# An antibody Fv against a HigA2-like helix-turn-helix protein

The starting design is an antibody Fv that sits across helices and loops of a HigA2-like helix-turn-helix domain-containing protein from Bdellovibrionales. All structures and outcomes here are computed, and none has been tested by experiment.

Target: MKQKNSGSEIAKMLGISQARGMEAVIKAQLISAVLQAAKKEELTHADIAKKSKLPRSAVTGILSGSLQKVTIDRVLKLVEAVGLLAEIRIRKIAA

Starting design: VH: QVQLQQPGSELVRPGASVKLSCKASGYDIGGAYIHWVKQRPGQGLEWIGNIGAATGQPNYNEKFKRKATLTVDTSSNTAYMELSSLTSEDSAVYFCTVPAARYWGQGTSVTVSS VL: DVVMTQTPLSLPVSLGDQASISCRSSQSLLDDDGDTFLHWYLQKPGQSPKLLIYKVSNRFSGVPDRFSGSGSGTDFTLKISRVEAEDLGVYFCSQRSNLQSTFGGGTKLEIK

Structure prediction before any mutation:
């Protein structure tokens, strides 16, 4: 199983800002958690759409991995819809 | 190994209320939906509702919306169902389940007796 | 609400017989995602239901291969190829759709 890279490591590898690297990791982690919870709880894309109040096509698009059009706001609606809450842990960047 | 611990029985009077507990071990309910199911003697199973532990939001079968109140305490890893205005029709075994009815508690037998 | 109808209500058998239990839903259980959340449970006296088959045909962990599920749409079947004493009890089908669950009325598998 491959080790997941931090947002800082991803930003360095892709030549993008730290903020964009963090955003990519956050979205990926949240979407992965949504997929795992949906499988465990037997929630369909239609169920998630109903609970999140998003169109079914939007839910399917987000969960199929089209990250360019995905906002964190929409992903958080999916997180709530599958019965999860997200908590953010902030740490200092080592000098 | 998931275990859902429920009290074995409750004897209650008509018109009273009872609060049933479902304590999970080997399973963190904080990211789950906890479901409740009723079984009257000699009858089938009826889904009462569920509650998302992270949000505290319940969802009810319309038949039970005025009978049951679902809550959850994630700090104690315990879900609760309160049944109100008890009648003889509420005498049943009540189960909790997680996830998607894969694991069931042993059930609480509620007897409503005058 | 989706109504689940099981037949027969009572199924007397001899040990070693094949048993077949039917479950019919009032509407198709095939959802838009291609899933069918039709499950089978066995409940022995004084016990909680135990999952046998999930999503029509998948045996749950530890369930012997003499149990099999099949069906689609509105018609589903649980088969037991060779009934053993530990298989006796009440069998329920269930469905989940539209964030709700309903159960069949049960089939009692008993010795004739």
């Amino acid at each position: 199983m491959k080790q997941k890279n931090s947002g800082s490591e991803i930003a360095k590898m892709l030549g993008i800002s730290q903020a964009r690297g963090m955003e990519a990791v956050i979205k990926a982690q949240l979407i992965s958690a949504v997929l795992q919870a949906a499988k465990k709880e037997e929630l369909t894309h239609a169920d998630i759409a109903k609970k999140s109040k998003l169109p079914r096509s939007a839910v399917t698009g987000i969960l199929s991995g089209s990250l360019q059009k995905v906002t964190i706001d929409r992903v958080l609606k999916l997180v709530e819809a599958v019965g999860l809450l997200a908590e953010i842990r902030i740490r200092k960047i080592a000098a | 190994q998931v275990q859902l611990q429920q009290p074995g029985s409750e004897l209650v009077r008509p018109g009273a209320s009872v609060k049933l507990s479902c304590k999970a071990s080997g399973y963190d309910i904080g990211g789950a939906y906890i479901h409740w199911v009723k079984q009257r003697p000699g009858q089938g199973l009826e889904w009462i509702g569920n509650i998302g532990a992270a949000t505290g939001q319940p969802n009810y079968n319309e038949k039970f919306k005025r009978k049951a109140t679902l809550t959850v305490d994630t700090s104690s890893n315990t879900a609760y169902m309160e049944l109100s205005s008890l009648t003889s029709e509420d005498s049943a075994v009540y189960f909790c389940t997680v996830p998607a009815a894969r694991y069931w508690g042993q059930g609480t037998s509620v007897t409503v007796s005058s | 609400d989706v109504v689940m109808t099981q037949t027969p209500l009572s199924l007397p058998v001899s040990l070693g017989d094949q048993a077949s239990i039917s479950c019919r839903s009032s509407q198709s259980l095939l959802d838009d995602d291609g899933d069918t959340f039709l499950h089978w449970y066995l409940q022995k006296p004084g016990q909680s239901p135990k999952l046998l088959i999930y999503k029509v045909s998948n045996r749950f962990s530890g369930v012997p291969d003499r149990f099999s599920g099949s069906g689609s749409g509105t018609d589903f079947t649980l088969k037991i190829s060779r009934v053993e004493a530990e298989d006796l009890g009440v069998y329920f089908c269930s469905q989940r759709s539209n964030l709700q669950s309903t159960f069949g009325g049960g089939t009692k598998l008993e010795i004739k």

Numbering runs sequentially along each chain. Binder residues carry the label VH or VL, and all others belong to the target.

VH Y33 lies against target E41, K51, V82 and G83, while VH A54 meets L84 and L85. Both chains surround target E42, which forms a salt bridge with VH R102, hydrogen-bonds to VL H39 and rests against VL F37. VL D32 and VL D33 pair with target R56.

Each design makes a swap in the incumbent, the best design so far.

## CDR-L3, CDR-H1 and the contact at target T44

The first design carries VL S97->R in CDR-L3, where serine has no consistent contact with the target. Predicted binding is weaker. The variant cannot be placed reliably on the target, so its contacts and the cause of the loss are unknown.

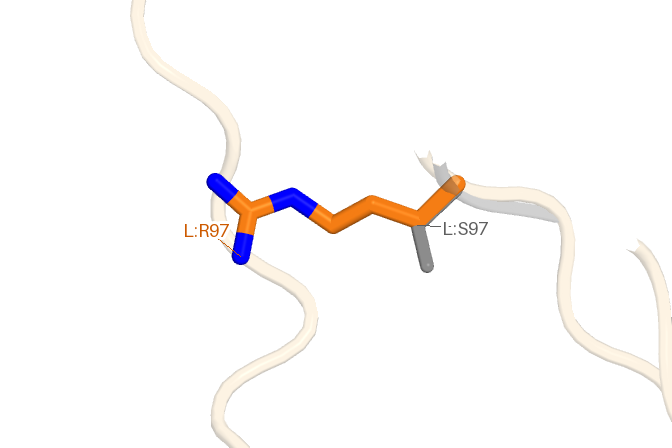
VL S97->R is overlaid on the earlier design's pose, with the old side chain gray and the new one orange; target residues, blue in close-ups, are too distant to appear. These views use one predicted model apiece and draw its polar contacts as dashes; the description keeps to bonds found in a majority of the models.

In CDR-H1, VH G30->S replaces a glycine that only grazes target G83. Predicted affinity is essentially unchanged, and glycine stays. Serine makes the same marginal contact, suggesting that its hydroxyl finds no partner.

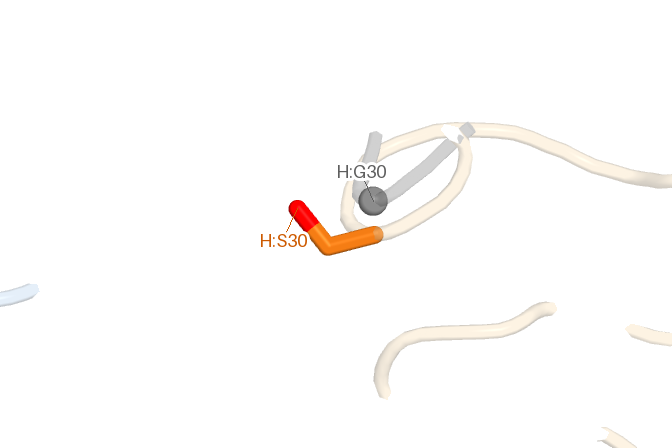
VH G30->S is shown with no target residue near enough to draw.

VL D31->N alters a CDR-L1 aspartate that just reaches target T44. Predicted affinity increases, and this design becomes the incumbent. Asparagine settles against T44, although VL R96 loses its contacts with E42 and its salt bridge to D47. A neutral amide probably costs less to shield from water than a carboxylate does, allowing a closer fit.

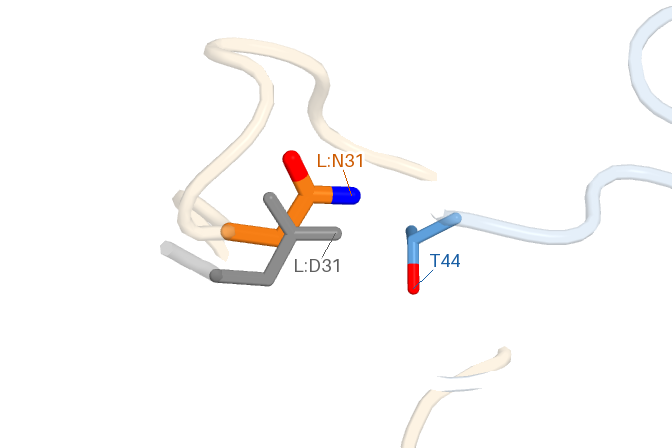
VL D31->N is shown beside target T44.

The CDR-L3 leucine changed by VL L99->I lies along target D47 and K51. Predicted binding holds level, so the swap is not kept. Isoleucine touches the same pair, while VH R102 loses a hydrogen bond to the K40 backbone. The two aliphatic shapes seem to serve about equally well.

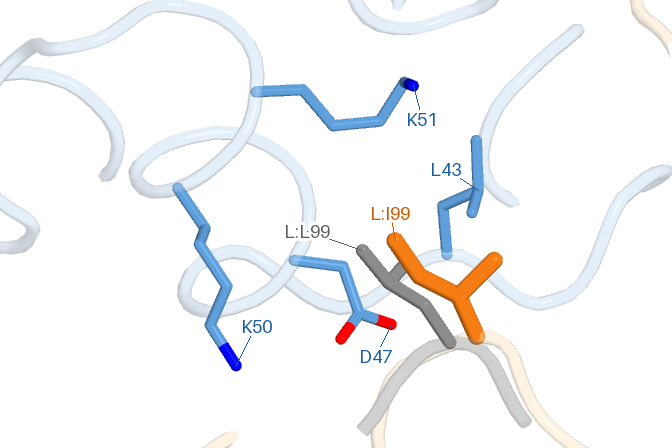
VL L99->I appears with target L43, D47, K50 and K51.

## Around target E80 and E42

VH T55->R changes a CDR-H2 threonine that rests on target E80. There is little change in predicted affinity, and the incumbent stands. Arginine keeps that contact and adds a salt bridge to E80. The cost of ordering and desolvating a long, charged side chain may cancel the attraction.

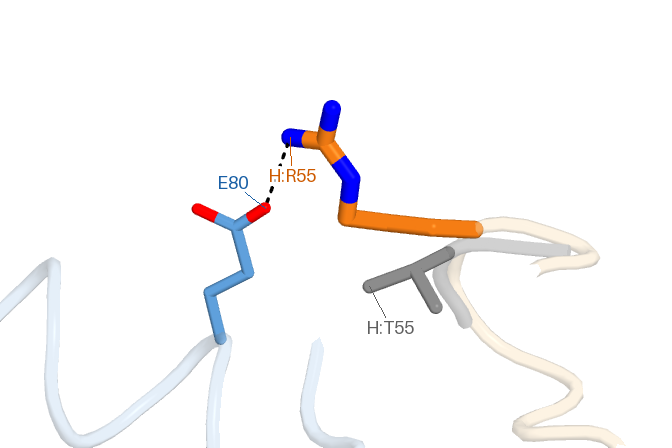
VH T55->R is drawn with target E80.

VL H39->N replaces the CDR-L1 histidine that hydrogen-bonds to target E42. Predicted affinity decreases. Asparagine makes no lasting target contact, probably because it is too short to reach. VH R102 gains a salt bridge to E42 and VL R96 bonds to its backbone, but these apparently do not compensate, and histidine is retained.

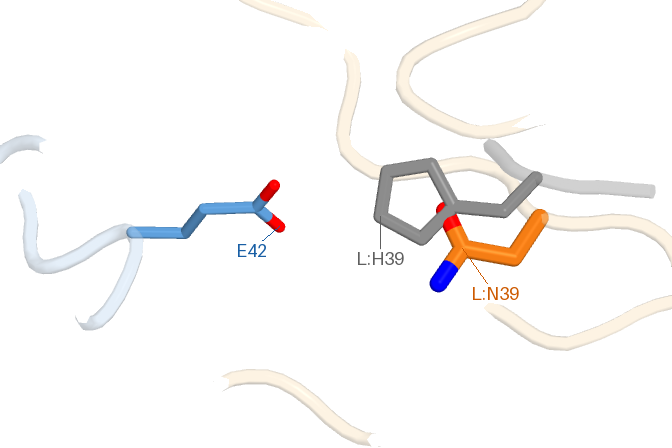
VL H39->N is shown with target E42.

Nearby, VL F37->R exchanges a phenylalanine that leans on the same glutamate. The result is weaker predicted binding, and phenylalanine stays. Arginine still contacts E42 and hydrogen-bonds to its backbone, while VL D32 gains bonds to R56 and the A46 backbone. However, VL D33 loses its T44 contact and its bond to the H45 backbone, and VH Y33 loses a bond to K51. The rearrangement seems to cost more than it returns.

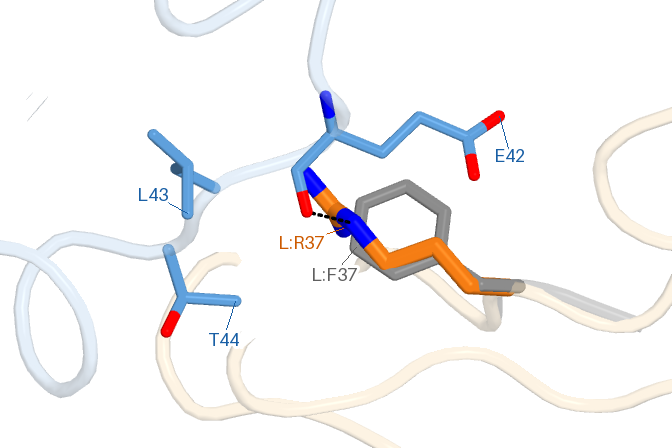
VL F37->R appears alongside target E42, L43 and T44.

## The VH loops at target G83 and K40

VH G52->A adds a methyl group in CDR-H2, where glycine has no persistent target contact. Predicted binding is stronger, and the swap joins VL D31->N in the incumbent. Alanine brushes G83, and the VH G31 backbone gains a hydrogen bond to K40. Hydrogen bonds from VH Y33 to K51 and from VH R102 to the K40 backbone disappear. With so light a direct contact, alanine may help mainly by restricting the loop's flexibility.

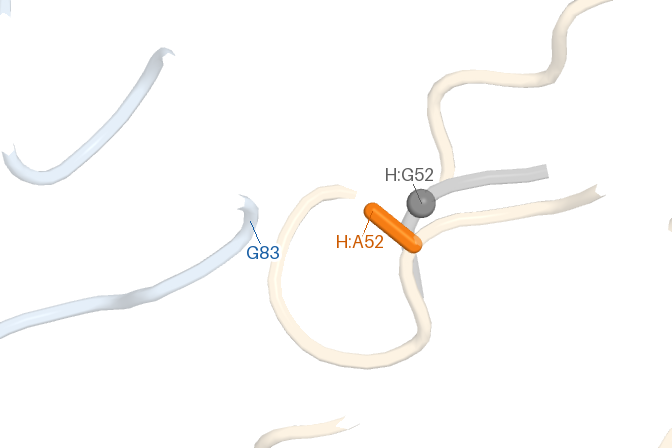
VH G52->A is shown near target G83.

In CDR-H1, VH A32->V enlarges an alanine in faint contact with target K40 and E41. Predicted affinity stays about where it was, and alanine remains. Valine sits more firmly against K40, but the bond from the VH G31 backbone to that lysine is lost. The two effects plausibly offset each other.

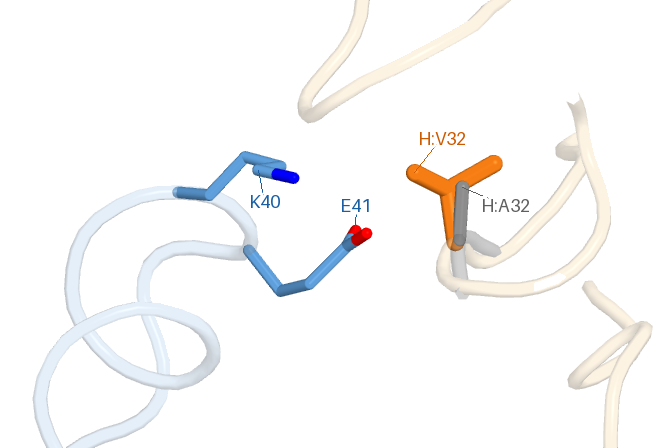
VH A32->V is drawn with target K40 and E41.

VH A54->Y puts an aromatic ring where a CDR-H2 alanine meets target L84. This design has weaker predicted binding and is set aside. Tyrosine contacts L85 instead, and the bond between VH G31 and K40 again disappears. The ring may be too large to preserve the fit that alanine allows.

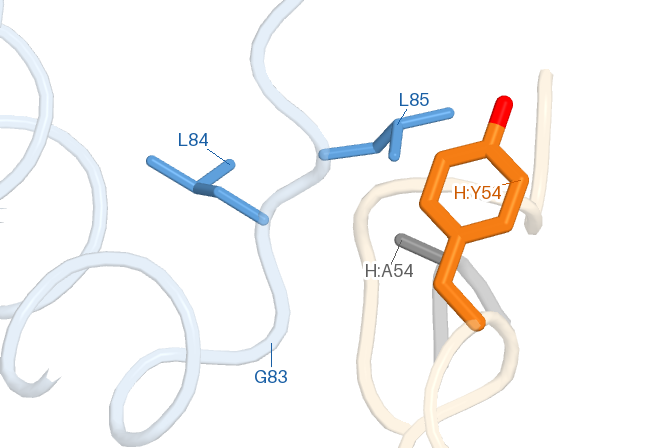
VH A54->Y appears with target G83, L84 and L85.

VH R102->H replaces a CDR-H3 arginine that by now only skims target K40. Predicted affinity increases, and the swap is carried forward. Histidine itself has no consistent target contact. VH Y33 shifts its hydrogen bond from the backbone of A81 to that of G83, VH A100 takes over from VH P99 against K40, and VH G31 loses its bond to K40. These exchanges do not clearly explain the gain, though removing a positive charge near a lysine may contribute.

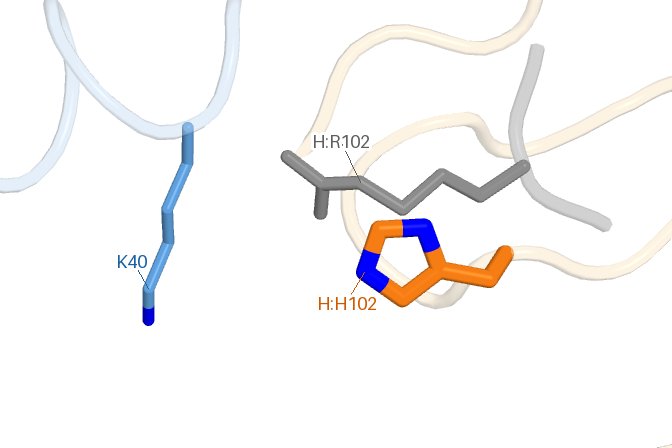
VH R102->H is shown with target K40.

## CDR-L1 at target R56 and H45

VL D32->F replaces an aspartate that lies against target R56 and forms a salt bridge with it. Predicted binding weakens, so aspartate is kept. Phenylalanine hardly reaches R56, and neighbouring VL D33 loses its own salt bridge there. Farther away, VH Y33 loses its bond to G83 while VH N59 gains one to K51. The aspartates appear to hold R56 as a pair, which a neutral ring cannot reproduce.

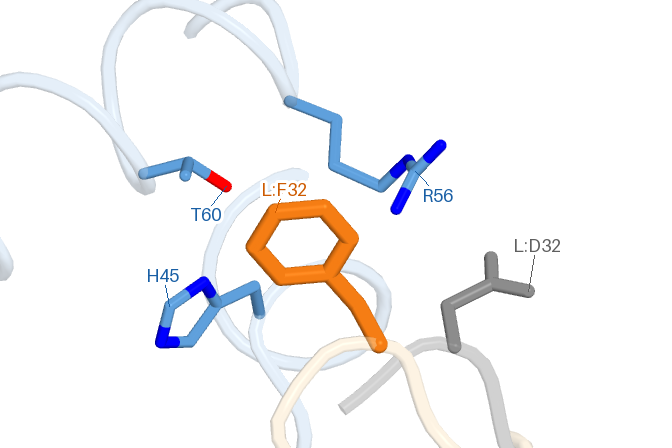
VL D32->F is drawn with target H45, R56 and T60.

VL F37->Y adds a hydroxyl to the ring resting on target E42. Predicted affinity decreases, leaving the incumbent in place. Tyrosine keeps the E42 contact, but VL D32 displaces VL D33 as the partner of H45, and VH Y33 loses its bond to G83. Even a small polar addition seems enough to shift CDR-L1.

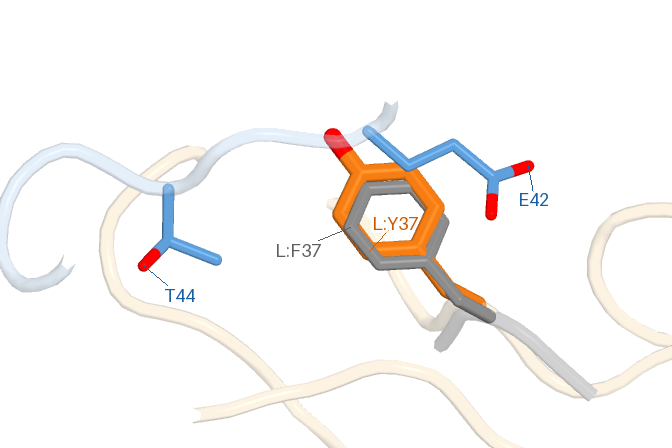
VL F37->Y appears beside target E42 and T44.

VL F37->R is now tried in an incumbent containing VH A52 and VH H102, where phenylalanine still lies against target E42. Predicted binding is far weaker, and the swap is dropped. Arginine contacts E42, but VL D33 loses its T44 contact and VH Y33 its bond to G83. Every replacement tried for VL F37, including this one, breaks the hydrogen bond from VL D33 to the H45 backbone. This suggests that phenylalanine helps position the loop.

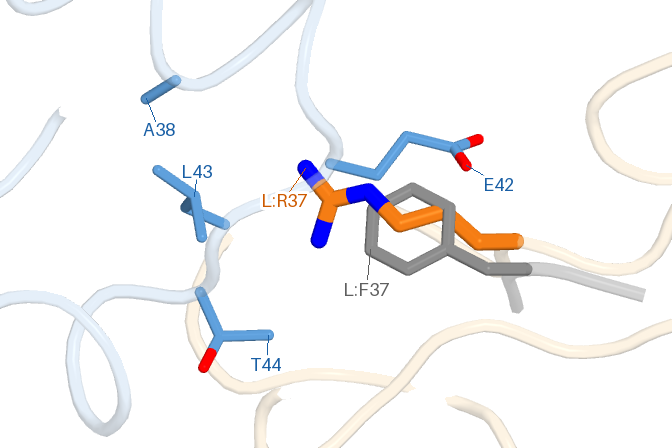
VL F37->R is shown with target A38, E42, L43 and T44.

## CDR-H2 along target E80 to L85

VH T55->R is also revisited, with threonine now lying against target G83 and L85. In this setting predicted affinity decreases, and threonine stays. Arginine forms the E80 salt bridge again and contacts G83 and L84, but gives up L85. VH Y33 gains a bond to the V82 backbone. The salt bridge brings no net benefit in either setting, and here arginine may displace a more useful threonine contact.

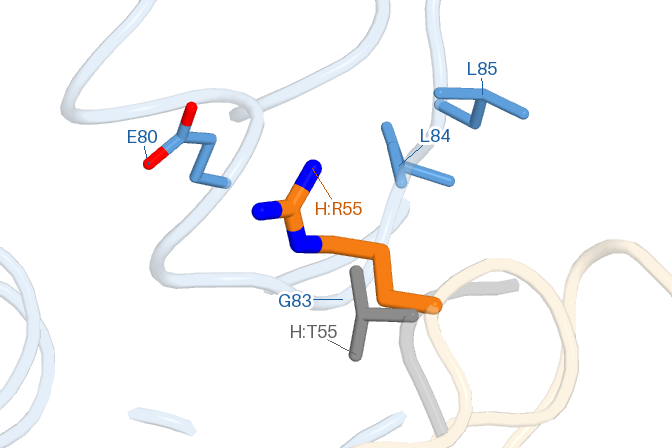
VH T55->R is drawn with target E80, G83, L84 and L85.

## The interface as a whole

The best design combines VL D31->N + VH G52->A + VH R102->H. Its predicted binding is far stronger than that of the starting design, and its interface is modelled with moderate confidence.

Final design: VH: QVQLQQPGSELVRPGASVKLSCKASGYDIGGAYIHWVKQRPGQGLEWIGNIAAATGQPNYNEKFKRKATLTVDTSSNTAYMELSSLTSEDSAVYFCTVPAAHYWGQGTSVTVSS VL: DVVMTQTPLSLPVSLGDQASISCRSSQSLLNDDGDTFLHWYLQKPGQSPKLLIYKVSNRFSGVPDRFSGSGSGTDFTLKISRVEAEDLGVYFCSQRSNLQSTFGGGTKLEIK

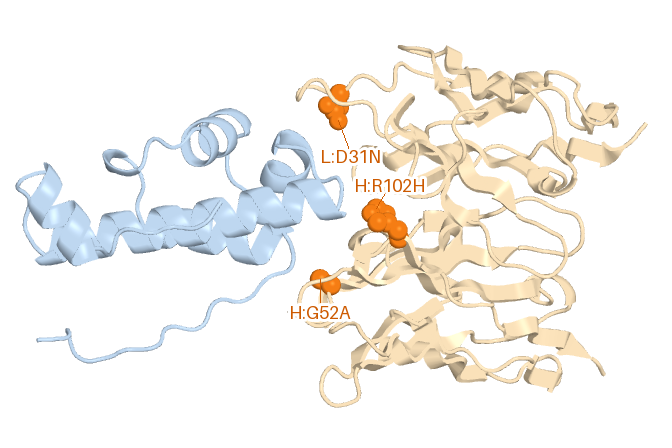
The final complex shows the target in pale blue and the binder in pale orange, with the side chains that differ from the start as orange spheres.

On the light chain, the predictions favor a neutral amide at VL N31 against target T44, and acidic side chains at VL D32 and VL D33 facing R56. Target E42 is best served by the unsubstituted ring of VL F37 and a hydrogen bond from VL H39. Leucine or isoleucine at VL position 99 covers D47 and K51.

On the heavy chain, they favor compact residues along target G83 to L85, namely VH A52, VH A54 and VH T55, and prefer histidine to arginine at VH position 102. VH Y33 and VH A100 also carry contacts, though neither is varied.

The predictions argue against tyrosine at VH A54, arginine at VH T55 or VL S97, polar replacements for VL F37, a shorter side chain at VL H39, and an aromatic ring in place of VL D32. Overall, they favor modest swaps that keep CDR-L1 seated over large side chains that add a contact while disturbing others.